Interviewer: The target is a sensor histidine kinase from Xanthomonas, possibly just one domain of it: MRDRYRQIVALSRDCIKEIDLDGRITSVNLNGLVGLGASSADQVLARPWRELWPPEAAAMVGAAMAAAAKGATREFEASCVNLAGVRQTWQAVTSPLFDEQGKVEAILAVSKNVSDRRALEAAFHTLDSTLTAERAFSTNA

The starting nanobody, numbered sequentially, is: QVQLQESGGGLVQAGGSLRLSCAVSGITFRSAVMYWYRQAPGKQRELVAIILYYGSAVYADSAKGRFTISRDNTKNTVYLQMDNLKPEDTAVYYCNARYGDDEYWGQGTQVTVSS

Designer: All structures here are computed, so every effect on binding is a prediction, not a measurement.

Interviewer: What happens with Y35T in CDR1 and Y53W in CDR2?

Designer: The candidate is more likely to bind, by the model, and becomes the incumbent. Thr35 loses tyrosine's hydrogen bonds to the target's Asn82 and Gly85 backbone. The new tryptophan still rests on target residues Leu52 through Pro55, and trades a hydrogen bond to Val81's backbone for packing against Cys80 and Val81. Neighboring contacts shift too, so neither change can take the credit.

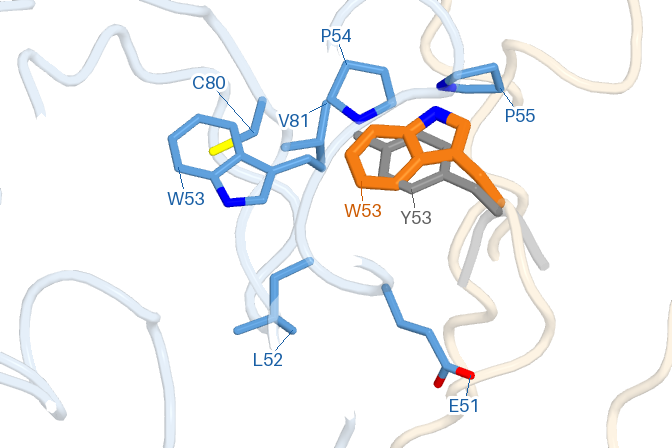
Y53W beside the target's Leu52 through Pro55, Cys80 and Val81, with the old side chain gray, the new one orange and the target blue. Here and below, any dashes link polar atoms that lie close in one sampled model; only those that persist from model to model count as bonds in the text.

Interviewer: And reversing just one of those, with W53Y?

Designer: The model finds it about as likely to bind, so the incumbent stays. Tyrosine gives up the extra packing and regains the backbone bond to the target's Val81. Either ring seems to serve, which hints that Y35T mattered in the earlier gain.

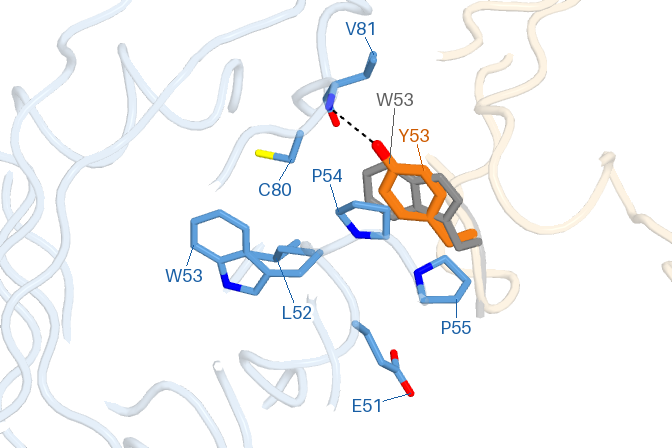
W53Y beside the target's Leu52 through Pro55, Cys80 and Val81.

Interviewer: Next door in CDR2, what about Y54R?

Designer: Binding becomes far less likely, by the model. The binder's Tyr54 lies against the target's Glu51 and Pro55, while the arginine version has no reliable placement. A flexible, charged chain may be a poor substitute for a flat ring, even near a glutamate.

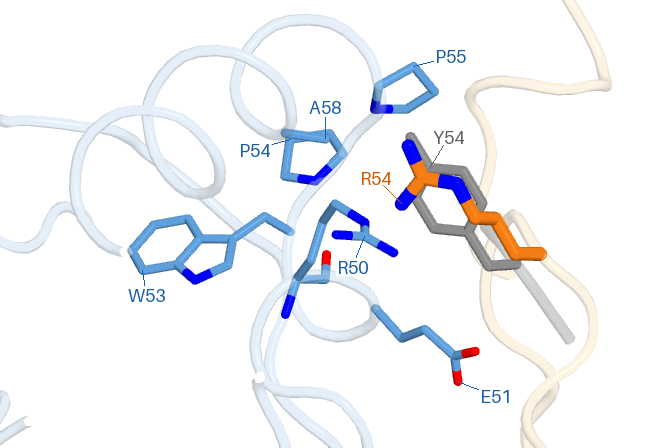
Y54R near the target's Arg50, Glu51 and Pro55.

Interviewer: Suppose W53Y comes with R98E, in CDR3?

Designer: That pair is predicted to be far less likely to bind. Tyr53 makes its earlier contacts. The binder's Arg98 touches the target's Val81 and Gly85 and hydrogen-bonds to the Gly85 backbone, whereas glutamate keeps only Val81. Since W53Y alone is neutral, suspicion falls on R98E.

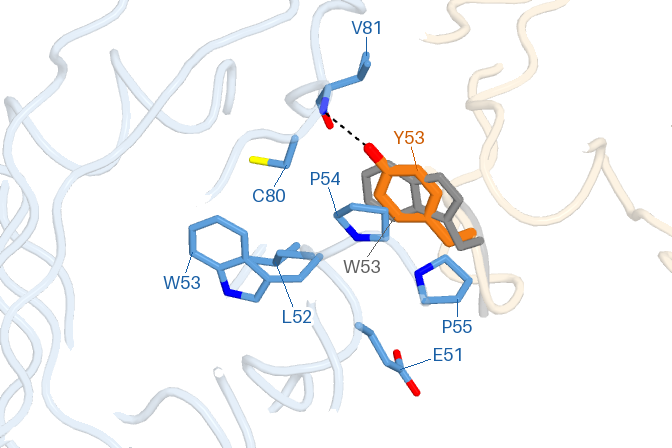
W53Y with the target's Leu52 through Pro55, Cys80 and Val81.

Interviewer: And R98E by itself?

Designer: It too is far less likely to bind, by the model, and its position on the target is uncertain. Glutamate's side chain cannot donate arginine's hydrogen bond to the target's Gly85, and it is shorter and oppositely charged. Any of these could contribute.

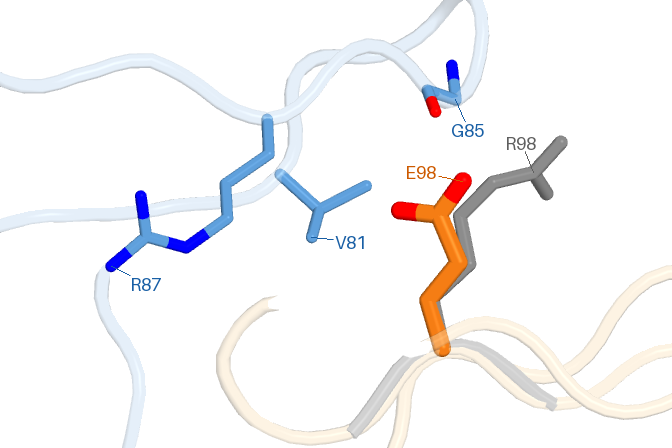
R98E laid onto the earlier design's pose, near the target's Val81, Gly85 and Arg87.

Interviewer: How does V58N fare, in CDR2?

Designer: The model rates it more likely to bind, making it the incumbent. Valine only leans on the target's Gln43 and Leu83. Asparagine stays against Leu83 and hydrogen-bonds to Gln43 and the backbones of Gly37 and Leu83. An amide can both donate and accept, which plausibly outweighs the binder's Ser56 losing its bonds to the target's Arg47 and Glu51.

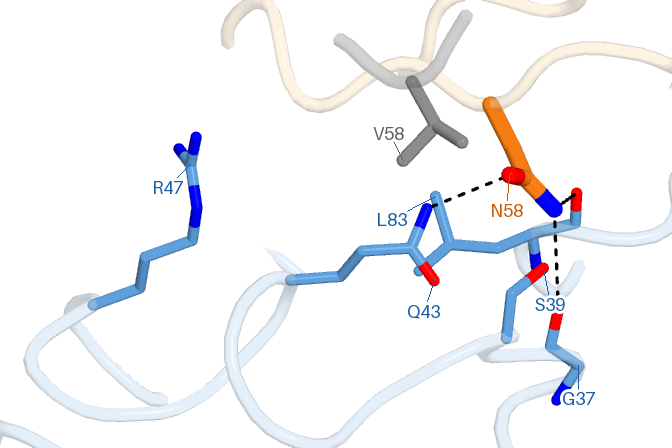
V58N among the target's Gly37, Gln43, Arg47 and Leu83.

Interviewer: What about two histidines in CDR2, L52H and N58H?

Designer: This candidate is far less likely to bind, by the model, which cannot settle on an arrangement. Both original binder residues touch the target's Leu83, and Asn58 supplies those hydrogen bonds. Rigid polar rings may fit poorly here, but I cannot separate the two changes.

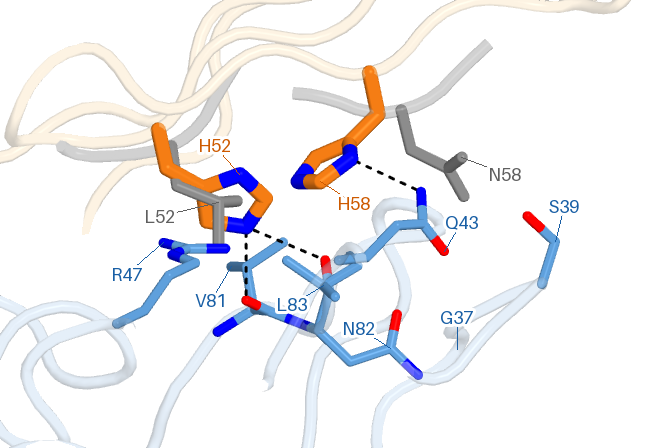
N58H and L52H around the target's Gly37, Gln43 and Leu83.

Interviewer: What does Y54A do?

Designer: It leaves the nanobody less likely to bind, by the model. Alanine still touches the target's Glu51 but no longer reaches Pro55. Aromatic rings pack well against proline, so that loss probably matters.

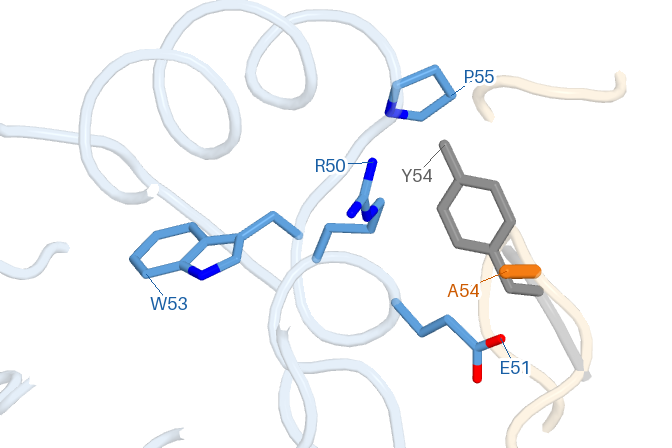
Y54A near the target's Glu51 and Pro55.

Interviewer: And W53Y with S56A, both in CDR2?

Designer: Together they are more likely to bind, by the model, and give the new incumbent. Tyr53 recovers its bond to the target's Val81 backbone. Ser56 only grazes the target by this stage, while alanine packs against its Arg47. Shedding an underused hydroxyl may help, though W53Y was neutral only before V58N, so the credit is uncertain.

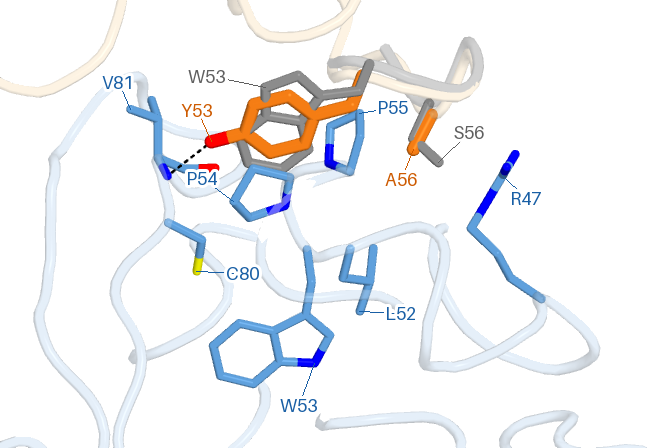
W53Y and S56A with the target's Arg47, Leu52 through Pro55 and Val81.

Interviewer: What if both tyrosines turn aliphatic, with Y53V and Y54L?

Designer: The prediction is that binding is far less likely. The two rings cover the target from Glu51 through Pro55, and without them no dependable complex emerges. Hydrophobicity alone apparently cannot replace the pair.

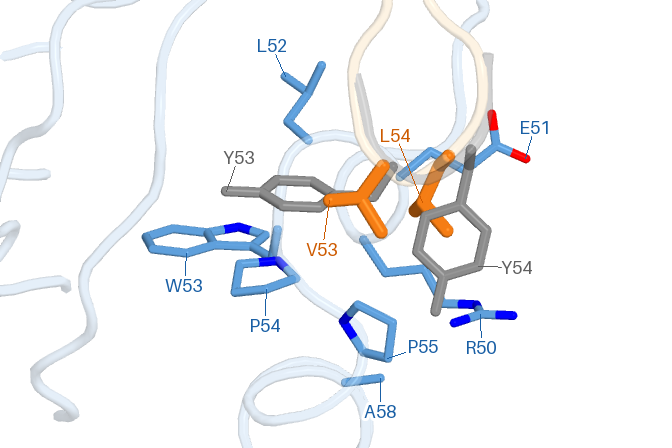
Y53V and Y54L laid onto the earlier design's pose, beside the target's Glu51 through Pro55.

Interviewer: And Y54F?

Designer: By the model, the likelihood of binding is essentially unchanged, and the incumbent stands. Phenylalanine meets the target's Glu51 and Pro55 just as tyrosine does, so the hydroxyl looks dispensable.

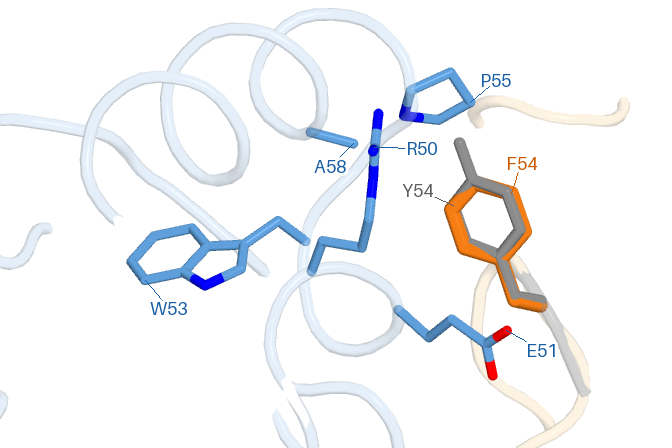
Y54F near the target's Glu51 and Pro55.

Interviewer: How about A56D with N58F?

Designer: The model judges that far less likely to bind. Aspartate forms a salt bridge with the target's Arg47, but sits close to the like-charged Glu51. Phenylalanine touches the target's Gln43, Arg47 and Leu83 without asparagine's hydrogen bonds, and the binder's Leu52 comes off Leu83. Repulsion, lost bonds or both may outweigh the bridge.

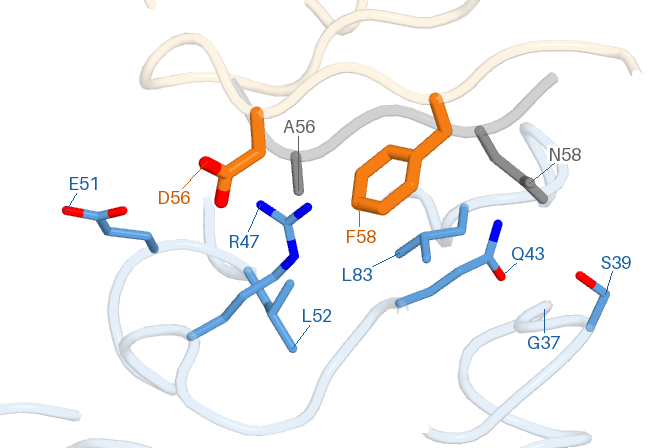
N58F and A56D among the target's Gln43, Arg47, Glu51 and Leu83.

Interviewer: What comes of Y54L with N58S?

Designer: A candidate less likely to bind, by the model. Leucine keeps the target's Glu51 but misses Pro55, as alanine does. Serine retains the bond to the target's Gln43 and contact with Leu83, but seems too short for the two backbone bonds. Either loss could be responsible.

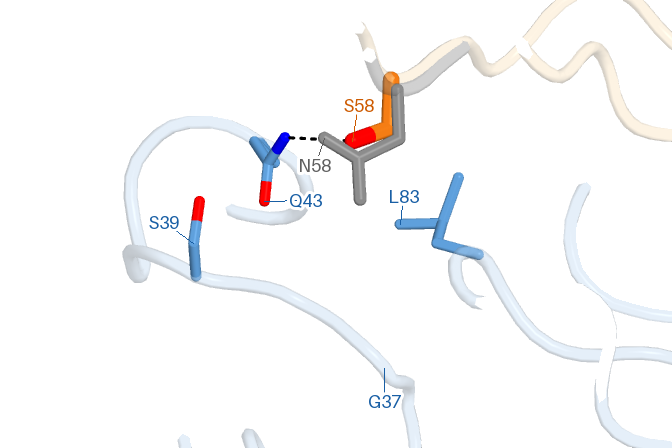
N58S near the target's Gly37, Gln43 and Leu83.

Interviewer: And R30Y in CDR1, paired with Y54W?

Designer: Those make binding far less likely, by the model. Tyr30 packs on the target's Pro55, which arginine only brushes. Trp54 keeps the Glu51 and Pro55 contacts and adds a hydrogen bond to the target's Trp53 backbone. These contacts do not explain the drop.

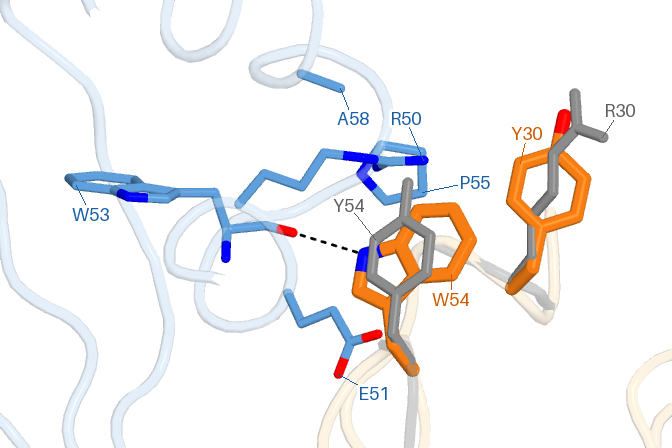
Y54W and R30Y near the target's Glu51, Trp53 and Pro55.

Interviewer: What about G55I in CDR2 with D101Y in CDR3?

Designer: The pair is less likely to bind, by the model. Isoleucine, like glycine, hardly meets the target. Tyr101 lies against the target's Arg87 but forfeits aspartate's salt bridge. The binder's Tyr53 also loses the target's Pro55, and Asn58 its bond to Leu83, so a disturbed CDR2 may contribute.

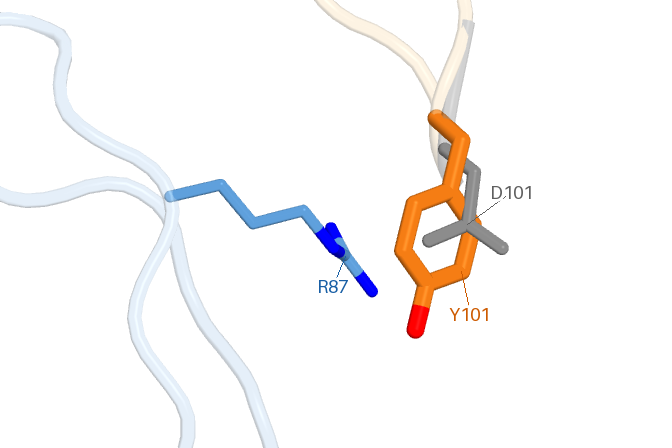
D101Y beside the target's Arg87.

Interviewer: And I50L with Y53L, in CDR2?

Designer: Far less likely to bind, by the model, with no trustworthy placement. The binder's Ile50 ordinarily touches the target's Leu83, and leucine branches differently. At 53, leucine lacks both ring and hydroxyl. That echoes the Y53V candidate, though neither isolates the position.

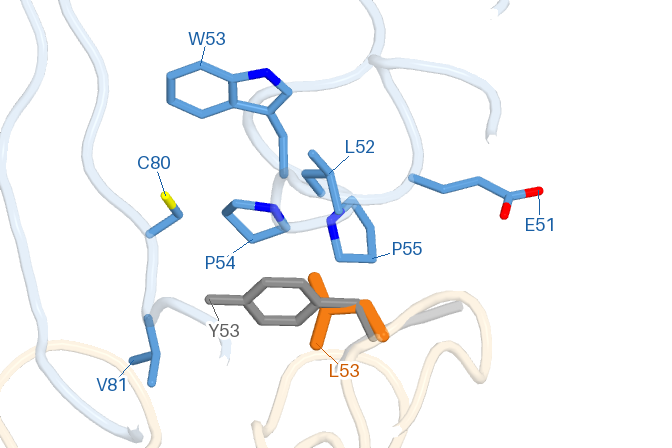
Y53L laid onto the earlier design's pose, beside the target's Leu52 through Pro55 and Val81.

Interviewer: What happens with Y53F and D101Q?

Designer: The model makes this one far less likely to bind. Phenylalanine keeps the target's Trp53 through Pro55 but loses Leu52 and the Val81 hydrogen bond. Neutral glutamine scarcely reaches the target's Arg87, and the binder's Ser31 loses its bond to the target's Glu56. The damage could come from either change.

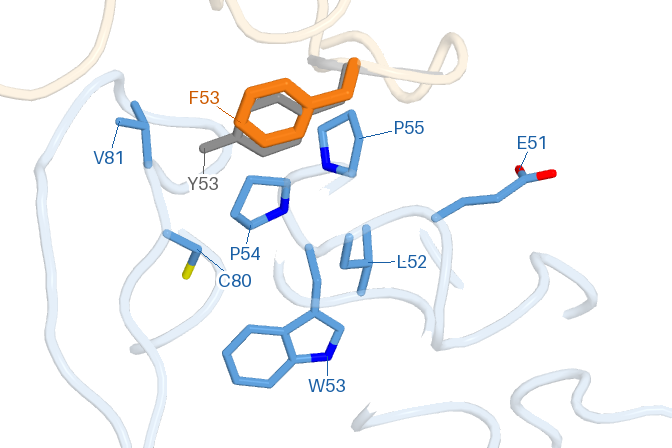
Y53F beside the target's Leu52 through Pro55 and Val81.

Interviewer: Which design is best overall?

Designer: The incumbent carrying Y35T, S56A and V58N, with position 53 back to tyrosine. It is far more likely to bind than the start, by the model, and its interface is confidently predicted: QVQLQESGGGLVQAGGSLRLSCAVSGITFRSAVMTWYRQAPGKQRELVAIILYYGAANYADSAKGRFTISRDNTKNTVYLQMDNLKPEDTAVYYCNARYGDDEYWGQGTQVTVSS

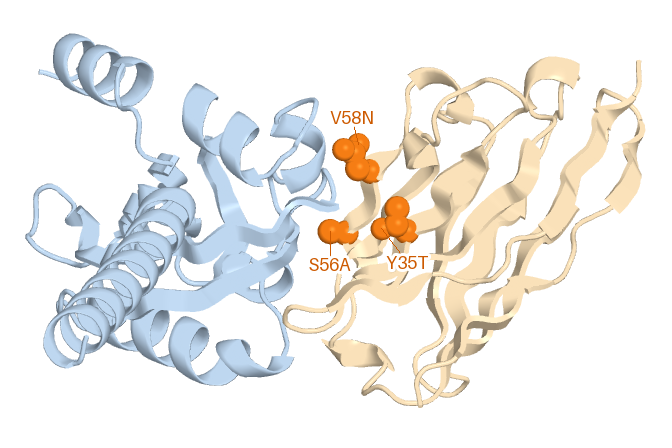
The whole final complex, target pale blue and binder pale orange, with side chains that differ from the start as orange spheres.

Interviewer: So what does this target want from a binder?

Designer: The predictions favor two aromatic rings in CDR2 over the target's Glu51 through Pro55: tyrosine or tryptophan at 53, and tyrosine or phenylalanine at 54. They favor asparagine at 58, bonding to the target's Gly37, Gln43 and Leu83, with the binder's Ile50 and Leu52 also against Leu83. In CDR3, they favor Arg98 facing the target's Val81 and Gly85, and probably Asp101 opposite its Arg87. Small residues at binder positions 35 and 56 look useful, though neither is isolated.

The clearest things to avoid are glutamate at 98 and arginine or alanine at 54. Paired changes also caution against aliphatic residues at 53 and rings at 58.